Changing a minibinder against adenylyl-sulfate kinase

The target is adenylyl-sulfate kinase from Negativicutes: MEKSTGRLYWITGLSGAGKTTIGTALYEKLRESKNNVVIIDGDKLREAYGDAFGYGDEDRRKGALCNAKIAHILTEQGIDVVCCTISMYDSVRAWNRANNEKYTEIYLKVDMETLMKRDKKGLYSSCAENLVGVTMKMEEPKTPDVLVHNNGQEHVEDIVERILSKAKEGDGKQ

The starting design is a 66-residue minibinder: QFTEEEKRPIVYGLLYMIEESAKNPEIKEQLKRLIKLVLNDAPLPEEYKEDYPEAYKEVEEYFDKQ

This is the structural model for those sequences.
């Protein structure tokens, strides 16, 4: 019997880019046809690590790699994983692509004007220290499988369908 | 495929996911098995109990039955 891995859906974007909304909708859609699906909230998972990592750029990279490794051990078990993460590191995304047989990378890109309008926690208006994309450097995805300009013009269900369509194109590559 | 320093945050992450997976008993079973694999059959450290008491109990019960 052929061993089947799950698919990793890696959704990245700045704080306020809509990762949770899109990730939850994708997760719910996948659950309509498969029970073996999990969603990972990278912000919550980072909190779960406790004080294992600091909050600087290298510490965030280490945390992002731990997220990637958790996702990978799940996909090895045949579980589809929707991982939402603020972190943007070329090395981590490259690790994902190299180590997951089925990998779909989604970048939710939002301009600064839209982020300021969505800024419910005051993160962008306060110039918070260690904020990715504002006070800390980010390595923006250059070749995501799906690029979404999530400035409020595209419906969530249409974005999810684009992600699923792209993933379906990849299923024939073995 | 992970370092010793990574084991603690990975186990915390898996416990968190067990707490959040109430609707998926099959997923919870897989998560418990993965914790056992990550720990290389060592006992679940007591320090994790305070943060995830329900998940901790479920994992201990799983370990006892395996």
């Amino acid at each position: 019997m052929e061993k089947s891995t799950g698919r990793l859906y890696w959704i990245t974007g700045l704080s306020g880019a809509g990762k949770t909304t899109i990730g939850t909708a994708l997760y719910e859609k996948l659950r309509e046809s498969k029970n073996n699906v999990v969603i990972i909230d990278g912000d919550k998972l980072r909190e779960a690590y406790g004080d294992a990592f600091g909050y600087g750029d290298e510490d965030r990279r280490k945390g992002a790699l731990c997220n990637a490794k958790i996702a990978h051990i799940l996909t090895e078990q045949g579980i589809d994983v929707v991982c939402c993460t603020i972190s943007m590191y070329d090395s981590v995304r490259a690790w994902n692509r190299a180590n997951n047989e089925k990998y779909t990378e989604i970048y939710l890109k939002v301009d600064m004007e839209t982020l300021m309008k969505r800024d419910k926690k005051g993160l962008y208006s306060s110039c918070a220290e260690n904020l990715v994309g504002v006070t800390m450097k980010m390595e923006e995805p250059k070749t995501p499988d799906v690029l979404v300009h999530n400035n409020g013009q595209e419906h969530v269900e249409d974005i999810v369908e684009r992600i699923l369509s792209k993933a379906k194109e990849g299923d024939g590559k073995q | 495929q992970f370092t010793e320093e990574e084991k603690r945050p990975i186990v915390y992450g898996l416990l968190y996911m067990i707490e959040e997976s109430a609707k998926n008993p099959e997923i919870k079973e897989q998560l418990k098995r993965l914790i056992k694999l990550v720990l290389n059959d060592a006992p679940l450290p007591e320090e994790y109990k305070e943060d995830y008491p329900e998940a901790y109990k479920e994992v201990e019960e799983y370990f006892d039955k395996q």

All structures and outcomes here are computed predictions, and none comes from an assay.

The binder meets the target mainly through its first two helices. From helix 1, Glu6 forms a salt bridge with target Lys69, Pro9 lies against target Tyr49, Ala52 and Phe53, and Met17 reaches target Val38, Ile40 and Leu74. Helix 2 covers the area around target Gln77 and Ile79. Each variant is built on and compared with the parent, the best design so far. Changes always refer to binder residues.

Tyr16→Gln replaces a helix 1 ring that rests on target Lys44 and Ala48. Predicted affinity is compromised. The variant has no reliable placement on the target, perhaps because glutamine cannot supply the ring's broad, flat surface.

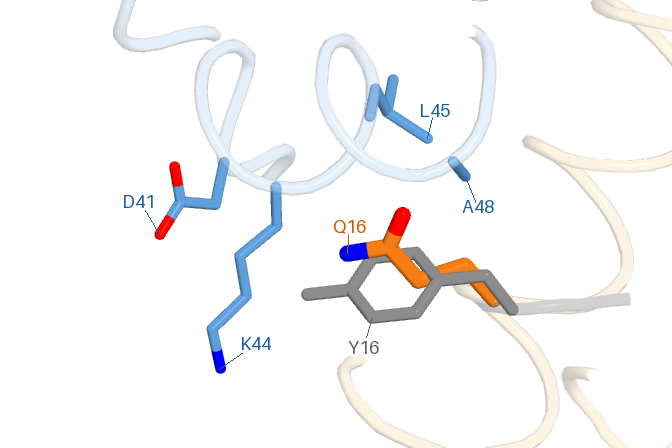
Tyr16→Gln near target Lys44, Leu45 and Ala48, with the old side chain gray, the new one orange and target residues blue. Only one of the repeated predictions is pictured each time, with dashes for its possible hydrogen bonds; the text follows the consensus of the predictions, so the two can differ.

Gln30→Lys alters a helix 2 residue lying against target Ile79. Our calculations indicate that it is neutral toward complex formation. Lysine keeps that contact and adds a hydrogen bond to the backbone of target Gln77, which may only repay the cost of shedding water. The parent stays.

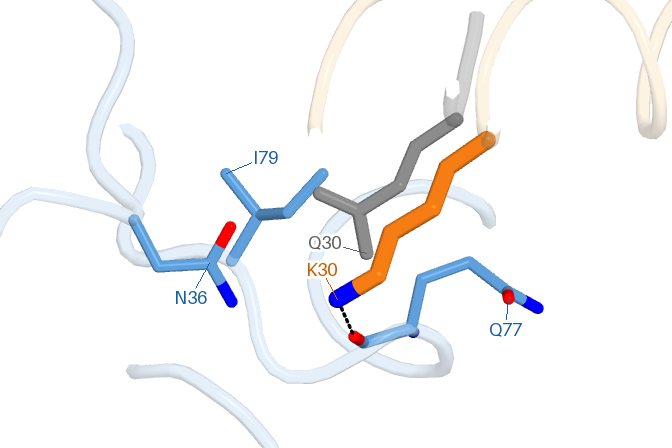
Gln30→Lys beside target Asn36, Gln77 and Ile79.

Glu6→Val removes the helix 1 carboxylate that pairs with target Lys69, along with a contact to target Cys66. The variant should bind less tightly than the parent. Valine makes no lasting contact, and is probably too short to reach across, with no charge to attract the lysine.

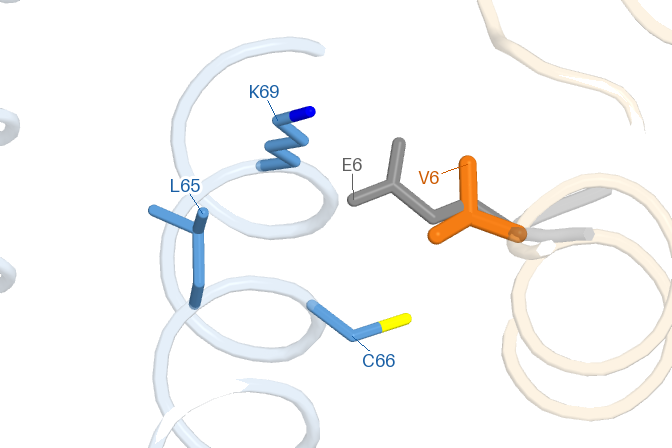
Glu6→Val beside target Leu65, Cys66 and Lys69.

Gln1→Ala and Leu14→Lys come together. The terminal Gln1 only grazes target Lys69 and His72, while Leu14, in helix 1, contacts target Ile73. Scoring suggests much poorer binding. No dependable complex emerges. A charge pressed against nonpolar target surface is a plausible cause, but the two changes are not separated.

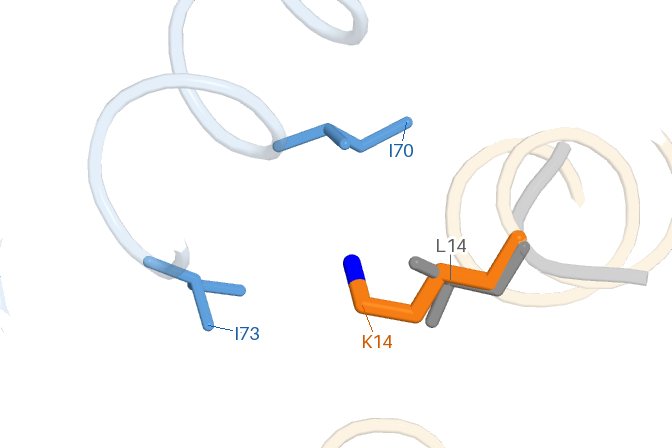
Leu14→Lys beside target Ile70 and Ile73.

Leu14→Met alters the same contact with target Ile73. Predicted affinity is essentially unaltered. Methionine still meets Ile73, so a flexible nonpolar chain seems an adequate substitute. Elsewhere, binder Tyr12 reaches target Tyr49 and binder Gln30 hydrogen-bonds to target Asn36, without net benefit. The parent keeps leucine.

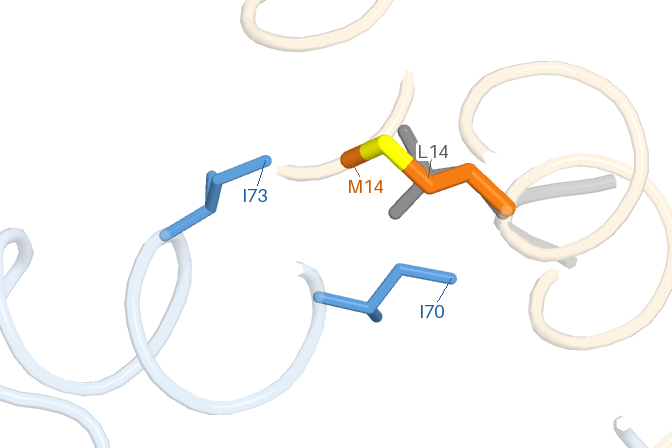
Leu14→Met beside target Ile70 and Ile73.

Pro9→Asn with Gln30→Met changes both the helix 1 contact with target Tyr49, Ala52 and Phe53 and the helix 2 contact with target Ile79. Our calculations indicate that the pair strongly disfavors complex formation. The binder's position becomes uncertain. A polar amide may suit the aromatic patch poorly, though methionine could also contribute.

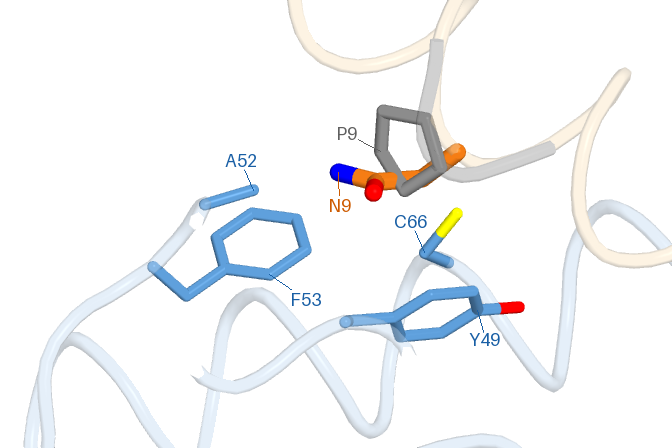
Pro9→Asn beside target Tyr49, Ala52, Phe53 and Cys66.

Ile10→Phe is paired with Asn24→Tyr. Ile10, in helix 1, sits against target Ile70, and Asn24, in the following loop, brushes target Arg31 and Asn35. The variant should bind less tightly than the parent. Yet phenylalanine spreads across target Cys66, Lys69, Ile70 and Ile73, and tyrosine hydrogen-bonds to target Tyr27. The added contacts do not explain the loss, and neither change can be singled out.

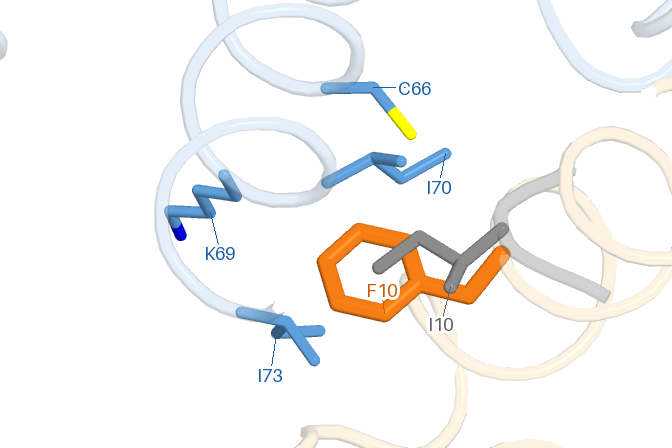
Ile10→Phe beside target Cys66, Lys69, Ile70 and Ile73.

Asp51→Lys reverses the charge of a helix 3 residue that has no stable contact with the target. Scoring suggests much better binding, and this variant becomes the parent. Lysine lies against target Ala48 and hydrogen-bonds to the backbone of target Glu47 and Ala48. These residues sit at the end of a helix, where exposed carbonyls typically welcome a positive group. Removing a negative charge near target Glu47 and the target's own Asp51 may help as well.

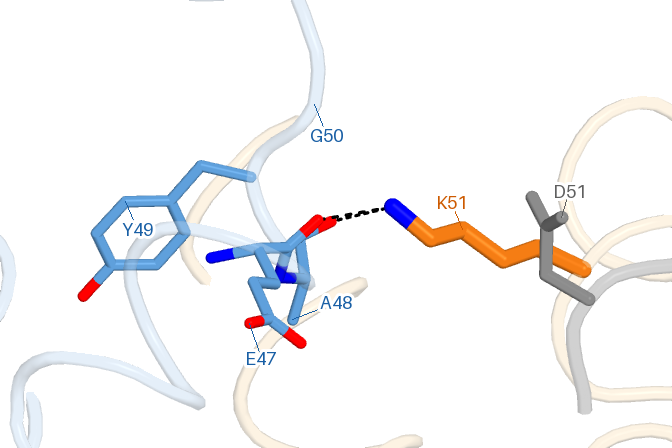
Asp51→Lys beside target Glu47, Ala48, Tyr49 and Gly50.

Pro9→Arg replaces the small ring that, in this parent, contacts target Tyr49, Ala52, Phe53 and Cys66. Predicted affinity is severely compromised. Arginine retains these neighbors and hydrogen-bonds to the backbone of target Ala52, while a salt bridge from binder Arg8 to target Asp51 disappears. Taken with the asparagine variant, this suggests that the largely nonpolar patch prefers compact proline to a polar side chain.

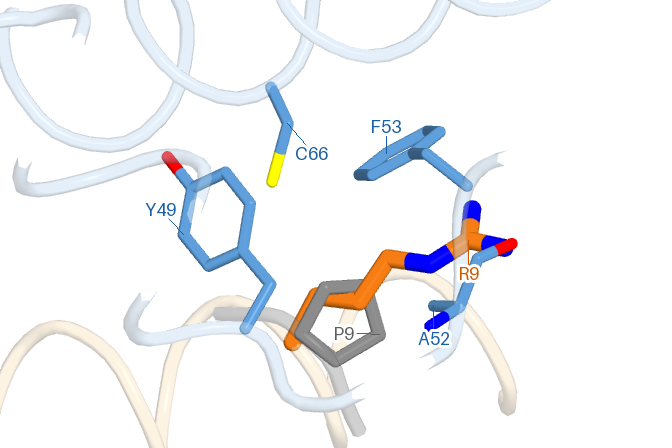
Pro9→Arg beside target Tyr49, Ala52, Phe53 and Cys66.

Glu6→Gln with Lys51→Ser neutralizes the partner of target Lys69 and shortens the side chain that reaches target Glu47 and Ala48. Our calculations indicate that this strongly disfavors complex formation. Glutamine only skims Lys69, serine makes no lasting contact, and binder Pro9 loses target Ala52. Both changes plausibly cost something, in unknown proportions.

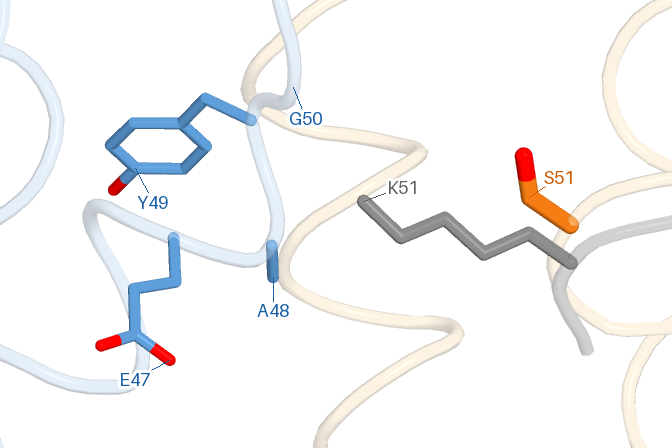
Lys51→Ser beside target Glu47, Ala48, Tyr49 and Gly50.

Leu14→Ile and Ile27→Leu swap isomers. Leu14 contacts target Ile73, and Ile27, in helix 2, contacts target Asn36, Val38 and Ile79. The variant should bind less tightly than the parent. Position 14 loses its contact and position 27 loses Asn36. Binder Tyr16 and Met17 also part from target Leu45 and Val38, respectively, although the backbone of binder Gln1 gains a hydrogen bond to target Lys69. Altered branching at either position may disturb how helix 1 sits.

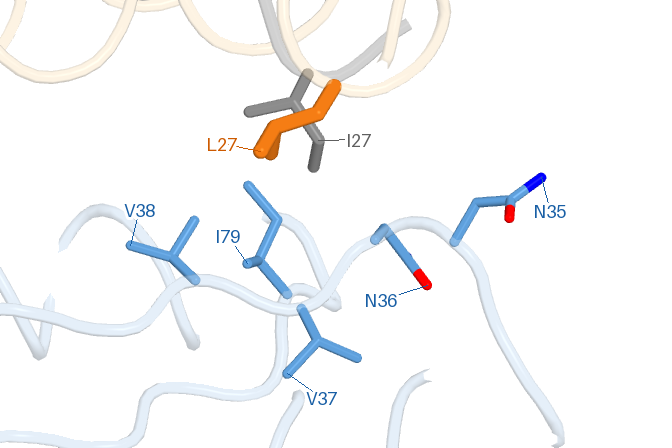
Ile27→Leu beside target Asn36, Val38 and Ile79.

Ser21→Asn changes a helix 1 residue with no consistent target contact. Scoring suggests better binding, and the change is carried forward. Asparagine makes only glancing contact with target Val38, too little to account for the gain.

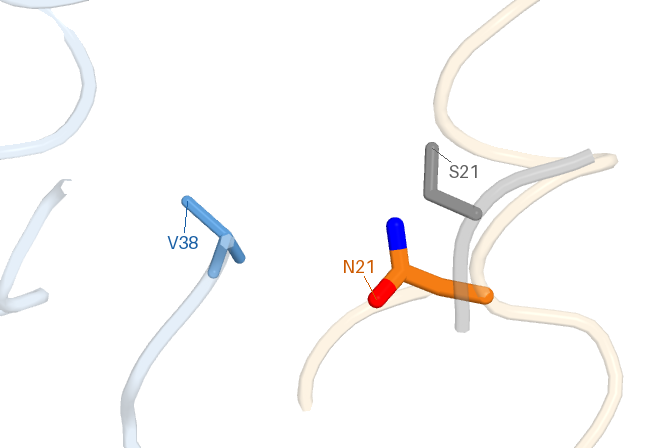
Ser21→Asn beside target Val38.

Glu50→Lys reverses another helix 3 charge that does not engage the target. Predicted affinity is about unaltered, so the parent stands. This lysine finds no partner, suggesting that the benefit at neighboring position 51 depends on placement more than on overall charge.

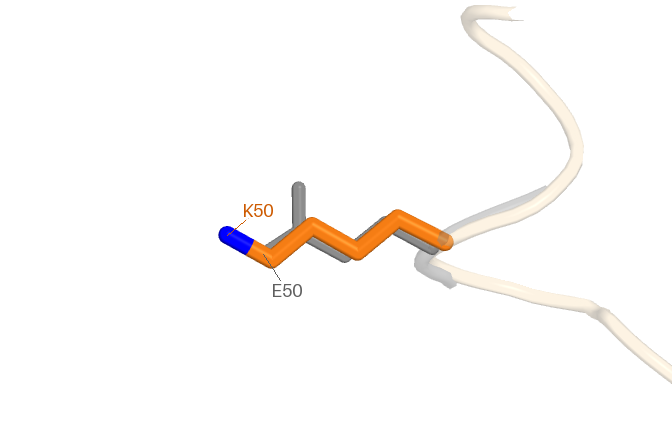
Glu50→Lys, with no target residue close enough to be drawn.

Gln30→Trp puts a large ring where glutamine meets target Ile79. Our calculations indicate that it strongly disfavors complex formation. Tryptophan reaches Ile79, but binder Ile27 no longer does. Since slender lysine is tolerated here, the rigid bulk probably crowds this edge of the interface.

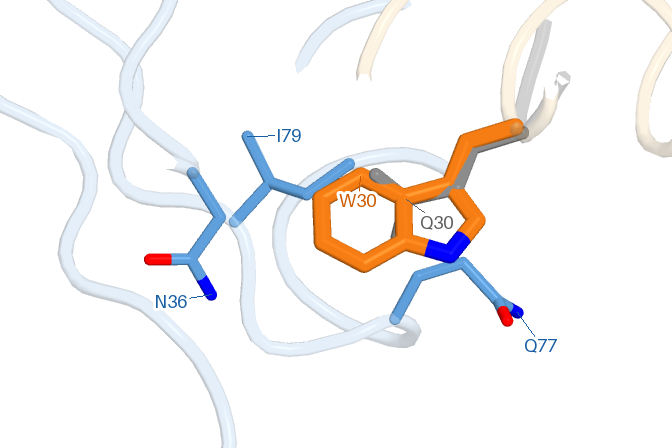
Gln30→Trp beside target Asn36, Gln77 and Ile79.

Gln30→Lys is combined with Leu34→Ala, one turn along helix 2. Gln30 contacts target Ile79, and Leu34 contacts target Ile73 and Gln77. The variant should bind more tightly than the parent, and it takes the parent's place. Lys30 lies along target Gln77 and Ile79, with hydrogen bonds to Gln77 involving both residues' backbones, while Ala34 lightly touches target Ile73, Leu74 and Gln77.

Helix 1 contacts change too: binder Glu5 forms a salt bridge with target Lys62 and binder Glu6 regains target Cys66, while binder Pro9 loses Cys66 and binder Leu14 loses target Ile73. Lys30 alone is neutral in the starting design, so alanine may make room for a better fit, but it is never tested alone.

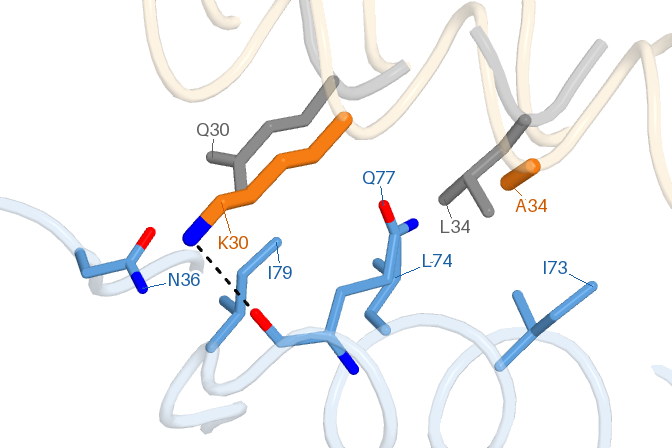
Gln30→Lys and Leu34→Ala beside target Ile73, Leu74, Gln77 and Ile79.

Ile27→Ala trims the side chain covering target Asn36, Val38 and Ile79. Scoring suggests roughly unchanged binding, and isoleucine stays. Alanine only brushes these residues and target Val37, and the salt bridge from binder Arg8 to target Asp51 is lost. Neither the bulk nor that bridge appears essential in this parent.

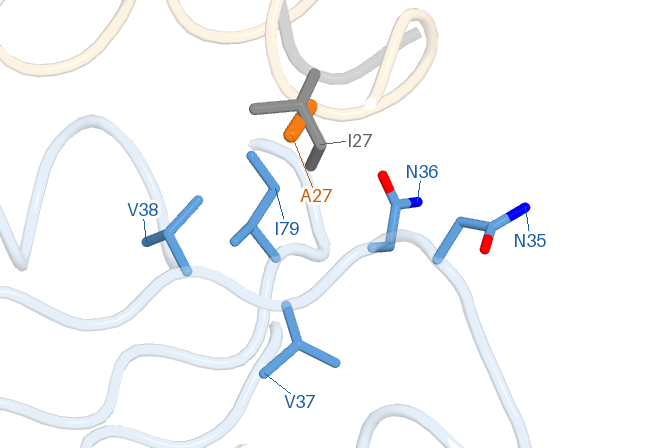
Ile27→Ala beside target Asn36, Val37, Val38 and Ile79.

Leu37→Ile alters a helix 2 residue with no persistent target contact. Predicted affinity is about unaltered, and the change is not kept. Isoleucine reaches target Ile73, while binder Arg8 again loses target Asp51. The two effects may cancel, or both may be minor.

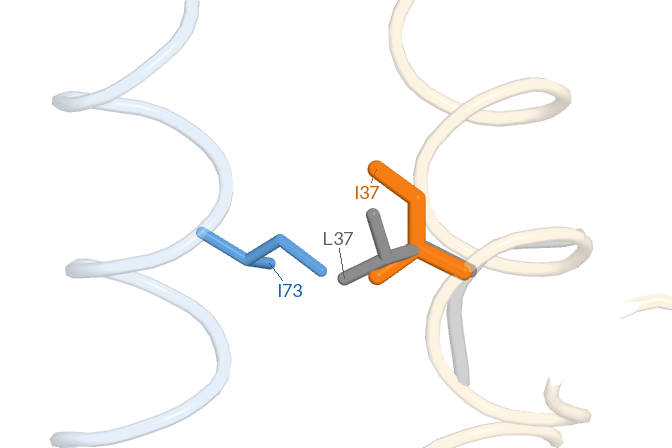
Leu37→Ile beside target Ile73.

Tyr52→Arg replaces a loop residue that grazes target Ala48. Our calculations indicate that it is neutral toward complex formation, so the parent remains. Arginine makes similarly faint contact. Binder Leu14 gains target Ile70, and binder Lys51 loses its hydrogen bonds to the target backbone, which hints that those bonds are not the whole reason lysine helps.

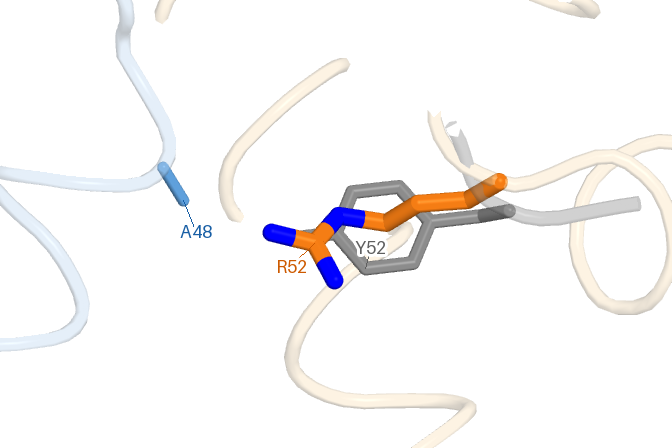
Tyr52→Arg beside target Ala48.

The best design overall carries Ser21→Asn, Gln30→Lys, Leu34→Ala and Asp51→Lys. It has a confidently modelled interface and is predicted to bind far better than the starting design: QFTEEEKRPIVYGLLYMIEENAKNPEIKEKLKRAIKLVLNDAPLPEEYKEKYPEAYKEVEEYFDKQ

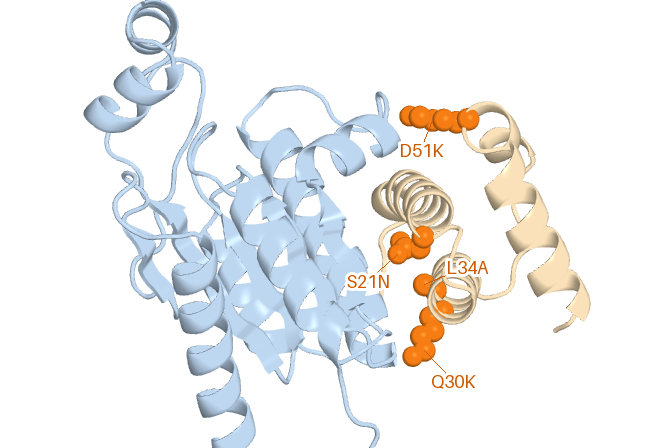
The final complex, with the target pale blue, the binder pale orange and side chains that differ from the start as orange spheres.

For this target, the predictions favor a largely nonpolar helix 1 face: compact Pro9 against target Tyr49, Ala52 and Phe53, and aromatic Tyr16 over target Lys44, Leu45 and Ala48. Binder Ile10 meets target Cys66 and Ile70, and Met17 meets target Val38, Ile40 and Leu74, though neither is tested alone. Leucine or methionine serves at position 14.

Around this face, they favor glutamate at binder position 6 for target Lys69, and lysine at position 51 for the helix end at target Glu47 and Ala48. Lys30 with a small Ala34 suits the area around target Gln77, and Asn21 helps for unclear reasons. Binder positions 27, 37, 50 and 52 tolerate the single changes tried.

The predictions argue against polar replacements for binder Pro9, a bulky ring at position 30, and giving up the Tyr16 ring or the Glu6 charge. Lysine at position 14 is suspect too, and extra contacts alone are no assurance of better predicted binding.